Fitting a Nanobody to an EthD Domain

The site on this EthD domain-containing protein from Bacillaceae posed a problem of mixed chemistry. Hydrophobic side chains from strands and helices lay beside charged and polar groups, so a nanobody had to cover the former without depriving the latter of hydrogen bonds. All structures and changes in binding described here were predicted by computation, not measured.

Target sequence: MAKIMVIYQEPKDVAEFKQYYENNHMALVKDVPNVKHAEVNYVSAAMNTDKPYFLTATIEFGSKEQLEDAMQSPAWAKVSEDGQNMMKFLDEPPLLLITE

Starting nanobody: EVQLVESGGGLVQAGDSLRLSCTASGRLTKSDVVAWFRQAPGKEREFVSVIIRAFSYTDYADSVRGRFSISADSAKNTVYLQMNSLKPEDTAVYYCAVVHILNVRNPRRKEEYDHWGQGTQVTVSS

Predicted complex (target, then binder):
Amino acid sequence: MAKIMVIYQEPKDVAEFKQYYENNHMALVKDVPNVKHAEVNYVSAAMNTDKPYFLTATIEFGSKEQLEDAMQSPAWAKVSEDGQNMMKFLDEPPLLLITE
Amino acid sequence: EVQLVESGGGLVQAGDSLRLSCTASGRLTKSDVVAWFRQAPGKEREFVSVIIRAFSYTDYADSVRGRFSISADSAKNTVYLQMNSLKPEDTAVYYCAVVHILNVRNPRRKEEYDHWGQGTQVTVSS
Repeated sequence: MAKIMVIYQEPKDVAEFKQYYENNHMALVKDVPNVKHAEVNYVSAAMNTDKPYFLTATIEFGSKEQLEDAMQSPAWAKVSEDGQNMMKFLDEPPLLLITE
Repeated sequence: EVQLVESGGGLVQAGDSLRLSCTASGRLTKSDVVAWFRQAPGKEREFVSVIIRAFSYTDYADSVRGRFSISADSAKNTVYLQMNSLKPEDTAVYYCAVVHILNVRNPRRKEEYDHWGQGTQVTVSS
């Protein structure tokens, strides 16, 4: 099992970011191969941090090999490029974690 | 085994620009983490910049942020470091390094990297 976790801080404009993320970015994720599970959670509270964490996204793959194959795909290229498009809404880049 | 070759170093004046190239003998994939480090005489090799294409991610040491820019050309199997507004303090041997994304926890740490180039000298005179 292998996962990609992306953690966003509060955007410049919450409504604008949510509309873009839900309507544009999430649509691109649907085409990524080997995804066993994907979920998006909005943060309602954060403790022991001064960062205004806002949204977590988790993409689960069956193995490290399946995750690597997905990262090489054209569908993933569109997702990662759109991550650059989203930087206009953000003051800080998201955290990117690869987990078991 | 990957071999990395840096080029583009030289002697320049303060305020000038240089573009360094790092070309790999084997194909670099989007899952490769490619970084530039530099080493001034008598000092430890220090982090300069990193690119991770799989996440469209770049990062910079504070001392170079806003002046240096890292990029990649997949067709040429090459990573570039554009160095603008050079200062005498930027004088160093510049190294590129690579590691697979699944084998790195902190891409700023030199100890994380598997393969290194031989380096290219950059000298900035006042």

Residues were numbered sequentially along each chain, not by an antibody scheme. Every replacement was made in the nanobody, and each mutant was compared with the template, the best design up to that point.

The first mutant changed Leu102 to Ile in CDR3, where leucine rested against target Lys64 and Ile98. The complex was predicted to bind far less tightly than the template, and no reliable pose emerged. Because the two residues are isomers, shape was the likely cause: isoleucine branches closer to the backbone.

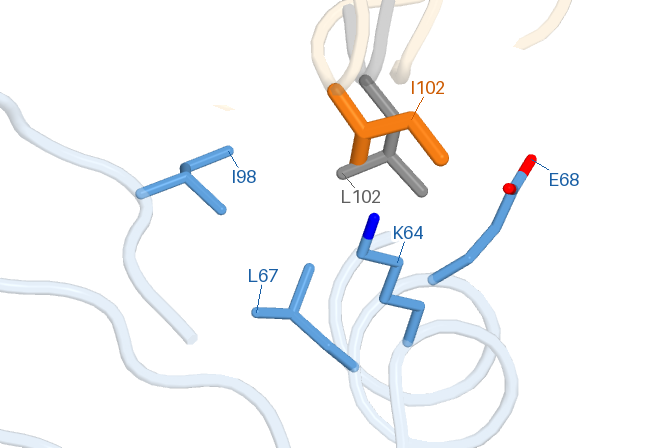
Leu102 to Ile near target Lys64, Leu67, Glu68 and Ile98, with the old side chain gray, the new one orange and target residues blue. The close-ups each come from a single predicted structure, whose polar contacts are dashed; the description keeps to bonds found in a majority of the models.

The next mutant combined Lys30 to Gly in CDR1 with Ser56 to Phe in CDR2. The lysine grazed target Met71, Gln72 and Ala77, while the serine hydrogen-bonded to target Ser80 and Gln84. Introduced into the template, the pair produced a predicted loss in binding. The pose was too uncertain to assign the loss to either replacement.

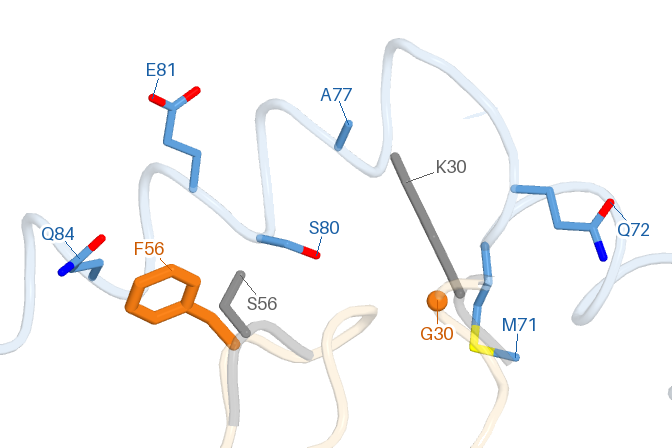
Lys30 to Gly and Ser56 to Phe near target Met71, Gln72, Ser80 and Gln84.

Ser56 to Tyr was then paired with His100 to Asn, replacing the same serine and a CDR3 histidine that touched and hydrogen-bonded to target Glu68. Predicted binding improved, and this mutant became the template. Tyr56 gave up the serine's hydrogen bonds but lay along target Ser80, Glu81 and Gln84, while Asn100 kept the bond to Glu68. Binder Ser31 and Ile101 also reached target Met71, and the binder's Ala54 backbone bonded to Ser80. Broader coverage may have helped, although neither replacement was tested alone.

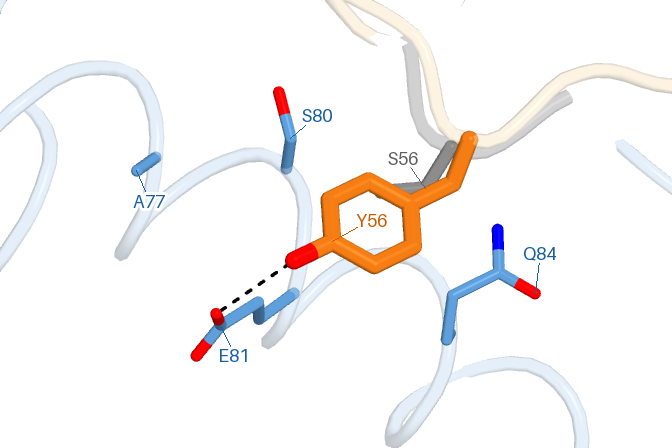
Ser56 to Tyr near target Ala77, Ser80, Glu81 and Gln84.

Ala54 to Ser altered a CDR2 residue that touched target Met71 and made backbone hydrogen bonds to Trp76 and Ser80. The mutant showed a large loss in computed affinity and had no dependable pose. The added hydroxyl probably found too little room where the loop approached the target so closely.

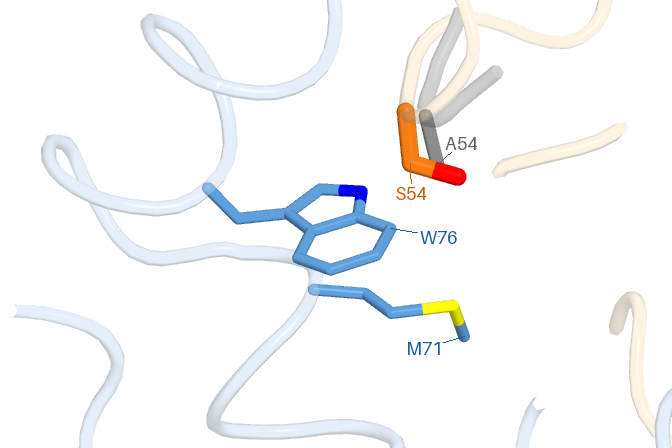
Ala54 to Ser near target Met71 and Trp76.

Lys30 to Arg, Val33 to Ala, Ile52 to Leu and Ala54 to Gly came together. Lys30 bonded through its backbone to target Gln72, Ala54 had the contacts just described, and the other two had no steady partner. Predicted binding went up, and all four were carried forward.

Arg30 kept that backbone bond, lay against target Met71, Gln72 and Ala77, and hydrogen-bonded to the backbone of Met71, Gln72 and Ser73. A guanidinium group can donate to several carbonyls at once, which plausibly suited this helix end. Gly54 kept both backbone bonds, Leu52 brushed target Leu96, and Ala33 had no steady partner. Tyr56 shifted from target Ser80 and Glu81 toward Gly83 and Met87, while binder Ser31 traded its bond to Gln72 for contact with Glu68. The gain belonged to the set as a whole.

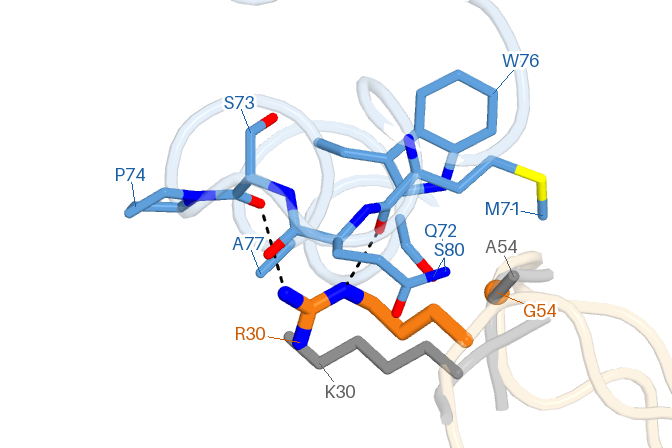
Lys30 to Arg and Ala54 to Gly near target Met71, Gln72, Ser73, Trp76 and Ser80.

Arg30 to Ser and Tyr56 to Ile replaced that arginine and the ring lying on target Gly83, Gln84 and Met87. The modelled complex bound much less tightly than the template. Ile56 reached the same three residues, but Ser30 retained only a bond to the Met71 backbone, suggesting that the shorter side chain contributed to the loss.

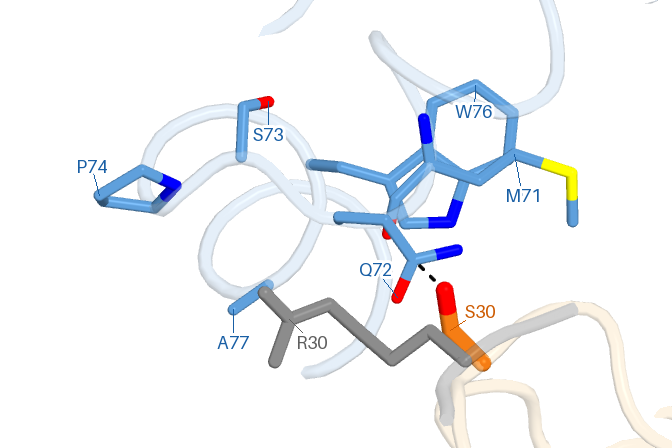
Arg30 to Ser near target Met71, Gln72, Ser73 and Ala77.

Pro107 to Val and Arg109 to Trp changed two CDR3 residues with no steady target contact. Together they produced a predicted gain in binding and entered the template. Neither new residue engaged the target, and binder Leu102 lost a contact with Met71, so the contacts did not explain the gain.

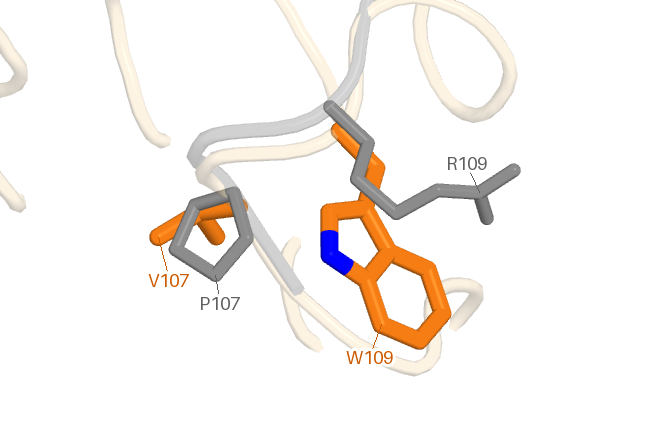
Pro107 to Val and Arg109 to Trp, with no target residue close enough to be drawn.

Gly54 to Tyr was combined with Tyr56 to Ile. The glycine backbone bonded to target Trp76 and Ser80, and the tyrosine covered Gly83, Gln84 and Met87. Predicted binding deteriorated sharply, leaving no trustworthy pose. If serine had crowded position 54, a ring would presumably have done so too, although Ile56 may have shared the blame.

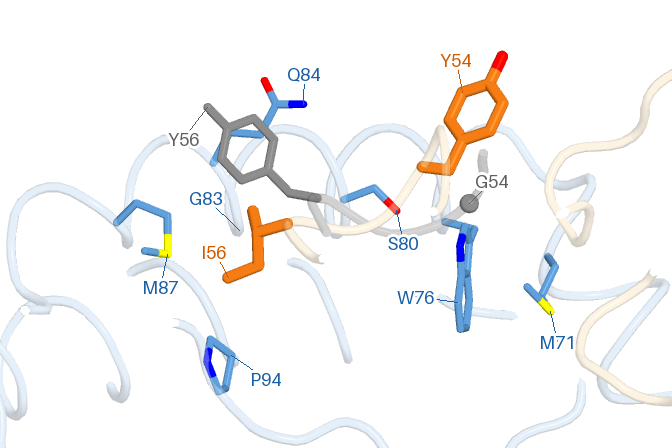
Gly54 to Tyr and Tyr56 to Ile near target Trp76, Ser80, Gly83, Gln84 and Met87.

Glu112 to Asp shortened a CDR3 side chain that had no steady partner on the target. The mutant showed a gain in computed affinity and became the template. Asp112 also stayed clear of the target, but binder Ile101 gained contact with Met71, hinting at an indirect adjustment of the loop.

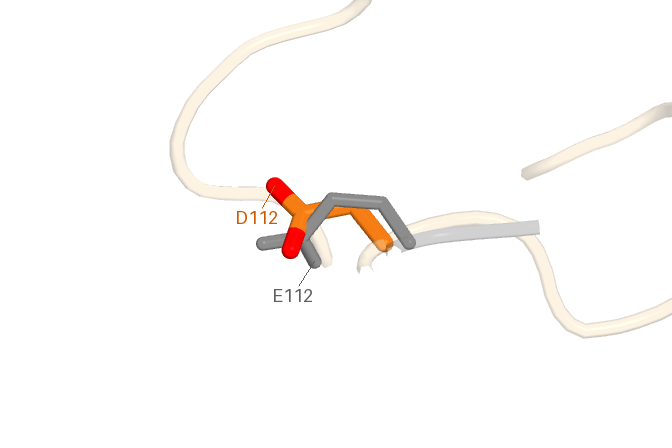
Glu112 to Asp, with no target residue close enough to be drawn.

Thr29 to Tyr and Arg30 to Ala replaced a threonine that grazed target Gln72 and the arginine bonded to the target backbone. Predicted binding went down steeply. Tyr29 still only grazed Gln72, and Ala30 merely touched Met71. Binder Tyr56 and Tyr57 lost target Met87, and Ile101 lost Met71, although Tyr57 gained Leu96. Removing the arginine's bonds may have loosened the wider interface.

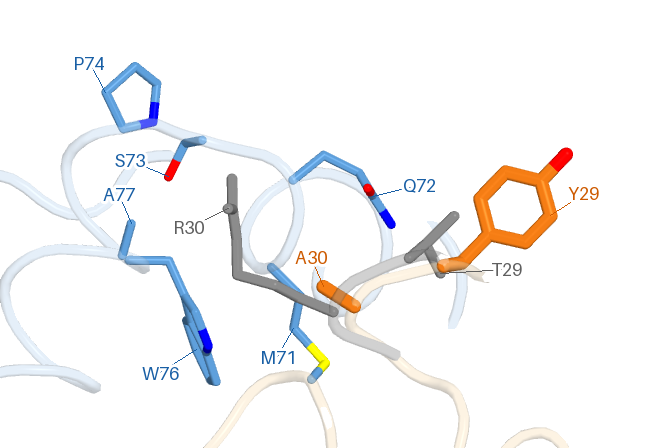
Thr29 to Tyr and Arg30 to Ala near target Met71, Gln72, Ser73 and Ala77.

Another mutant carried Tyr56 to Trp, Tyr57 to Leu, Ile101 to Leu and Leu102 to Asp. The tyrosines together covered target Gly83, Gln84, Met87, Pro93 and Pro94. Ile101 touched target Met71 and Ile98, and Leu102 touched Leu67, Glu68 and Ile98, with a backbone bond to Lys64. The complex was expected to bind far less tightly, and its pose was unresolved. A carboxylate beside target Glu68 and hydrophobic residues was one plausible cause among four.

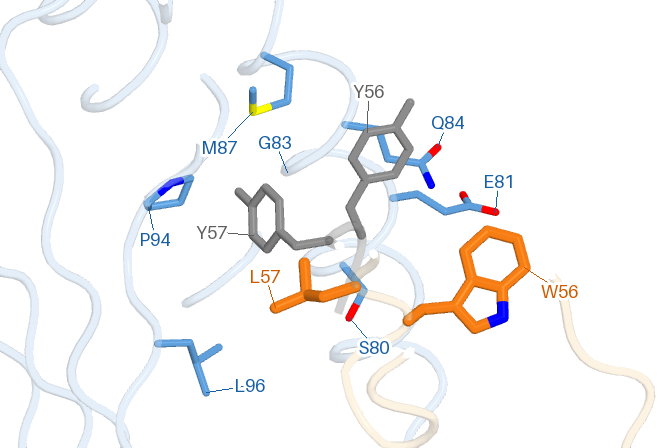
Tyr56 to Trp and Tyr57 to Leu near target Gly83, Gln84, Met87 and Pro94.

Leu52 to Lys, Gly54 to Glu, Phe55 to Tyr and Leu102 to Ile were also combined. Leu52 brushed target Leu96, Gly54 and Leu102 held the contacts already described, and Phe55 nestled among target Ile4, Met71, Trp76 and Leu96. The set produced a large predicted loss, with no credible pose. Ile102 had been costly alone, so little could be inferred about the polar groups added to CDR2.

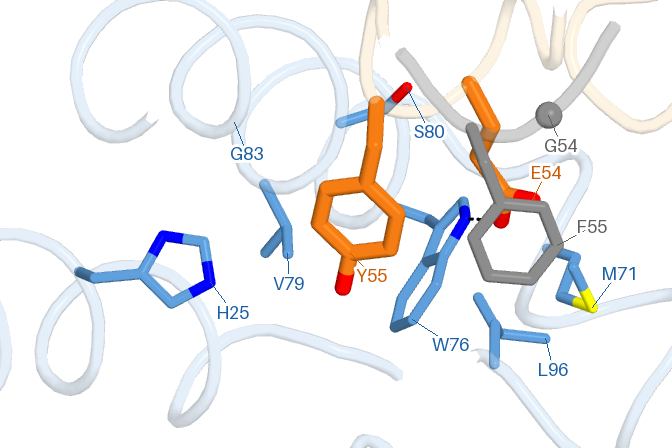
Gly54 to Glu and Phe55 to Tyr near target Met71, Trp76, Ser80 and Leu96.

Arg30 to Asn and Leu52 to Met altered the arginine at the target's helix end and the leucine beside target Leu96. Modelled binding deteriorated greatly. Met52 still just brushed Leu96. Asn30 kept its hold on target Met71 and its backbone bond to Gln72, but no longer reached Ser73 or Ala77, and Tyr56 lost Met87. Polarity without length appeared insufficient at position 30.

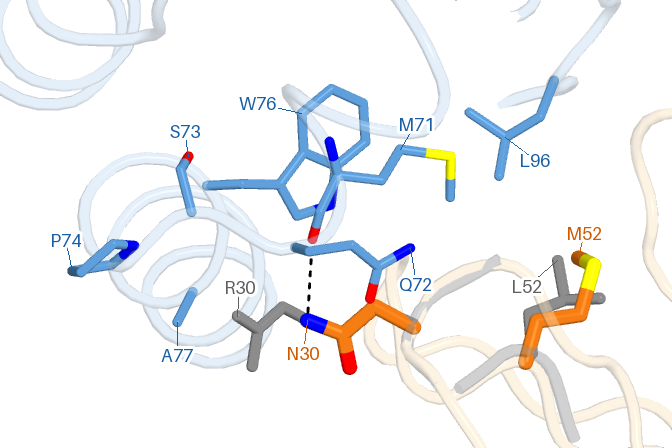
Arg30 to Asn and Leu52 to Met near target Met71, Gln72, Ser73 and Leu96.

Ile101 to Leu and Leu102 to Tyr replaced the two CDR3 residues that shared target Ile98. The mutant showed a large loss in predicted affinity. Leu101 kept Ile98 but lost Met71. Tyr102 touched target Lys64, Leu67 and Glu68, but lost Ile98 and the backbone bond to Lys64. Contacts also thinned in the other two loops, suggesting that this patch required particular shapes as well as hydrophobicity.

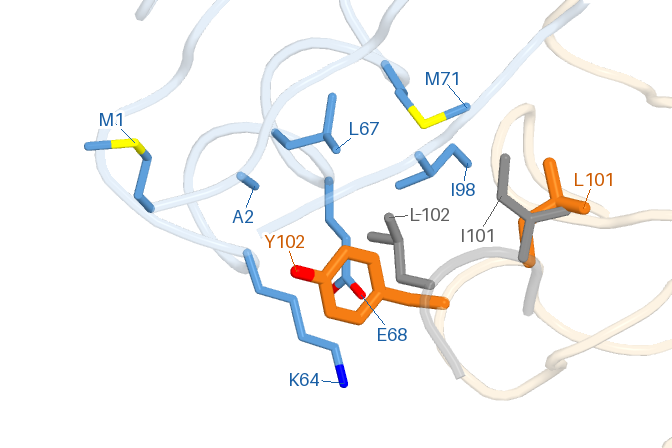
Ile101 to Leu and Leu102 to Tyr near target Lys64, Leu67, Glu68, Met71 and Ile98.

Arg30 to Tyr was made alone, replacing the side chain bonded to the backbone of target Met71, Gln72 and Ser73. Computed binding fell markedly. The ring still lay against Met71, Gln72 and Ala77, and the residue kept its own backbone bond, but all three side-chain bonds vanished. Binder Ser31 regained a bond to Gln72, while Tyr57 exchanged Met87 and Pro94 for Leu96. This was the clearest indication that arginine's hydrogen bonds mattered beyond its bulk.

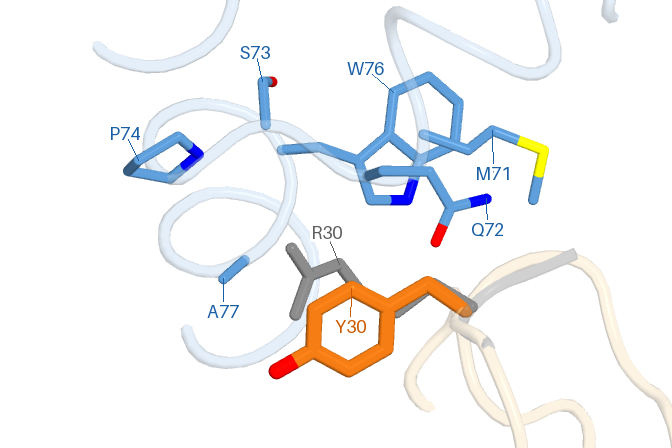
Arg30 to Tyr near target Met71, Gln72, Ser73 and Ala77.

Arg30 to Ile and Phe55 to Gly removed both that arginine and the ring seated among target Ile4, Met71, Trp76 and Leu96. The complex was predicted to bind far less tightly, and no firm pose was found. Isoleucine had no side-chain donor, and glycine presumably left the hydrophobic cluster uncovered.

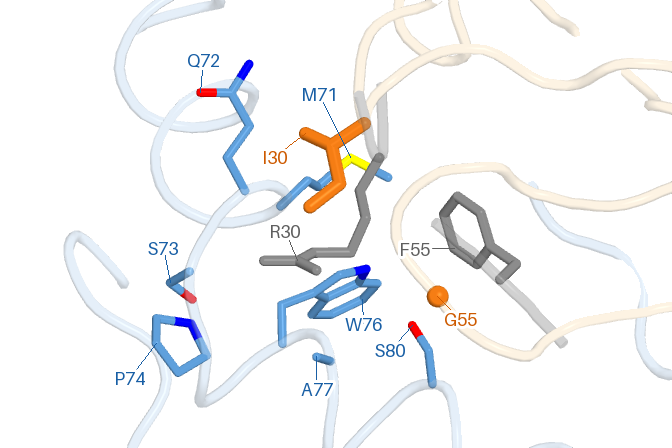
Arg30 to Ile and Phe55 to Gly near target Met71, Gln72, Ser73 and Trp76.

Phe55 to Gly was also paired with Tyr56 to Phe, changing the same ring and its neighbor on target Gly83, Gln84 and Met87. These replacements produced a large predicted loss. Gly55 only grazed target Ser80, and Phe56 touched Ser80 alone. Arg30 lost its bond to the Met71 backbone, and binder Ser31 and Tyr57 each lost a contact. Phe55 had probably positioned the loop, although the missing hydroxyl at position 56 could also have mattered.

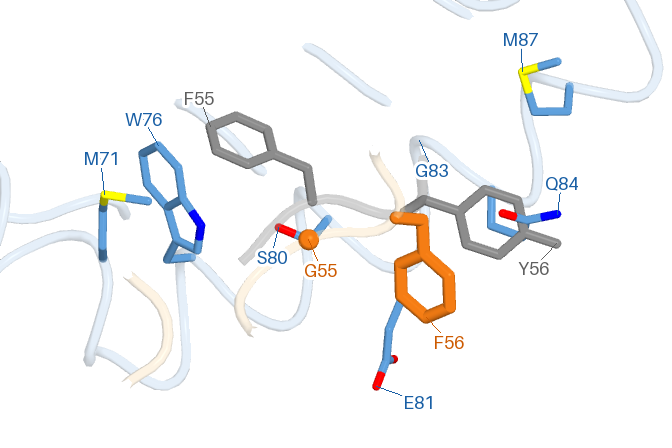
Phe55 to Gly and Tyr56 to Phe near target Met71, Trp76, Ser80, Gln84 and Met87.

The best design was therefore the template that arose from Glu112 to Asp. It carried Arg30, Ala33, Leu52, Gly54, Tyr56, Asn100, Val107, Trp109 and Asp112, had a confidently modelled interface, and was predicted to bind far better than the starting nanobody.

Final nanobody: EVQLVESGGGLVQAGDSLRLSCTASGRLTRSDAVAWFRQAPGKEREFVSVILRGFYYTDYADSVRGRFSISADSAKNTVYLQMNSLKPEDTAVYYCAVVNILNVRNVRWKEDYDHWGQGTQVTVSS

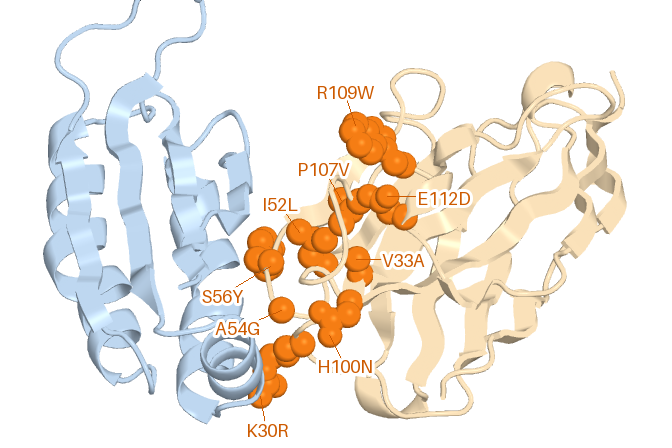
The whole final complex, with the target pale blue, the binder pale orange and side chains that differ from the start as orange spheres.

The predictions favored a hydrophobic center bordered by hydrogen bonds. In the binder, Phe55 covered target Ile4, Met71, Trp76 and Leu96, while Ile101 and Leu102 met Ile98 and its surroundings. Tyrosines at binder positions 56 and 57 extended the contact from target Gly83, Gln84 and Met87 to Pro93 and Pro94. Position 30 called for arginine's long, multiple hydrogen-bond donor, position 54 for minimal bulk, and positions 31 and 100 held small polar partners for target Glu68.

The predictions disfavored shortening Arg30 or exchanging it for a ring, enlarging position 54, and altering even the branching of Leu102. Mutants that removed Phe55 or replaced Ile101 or either tyrosine also fared poorly, although those positions were only ever changed alongside others.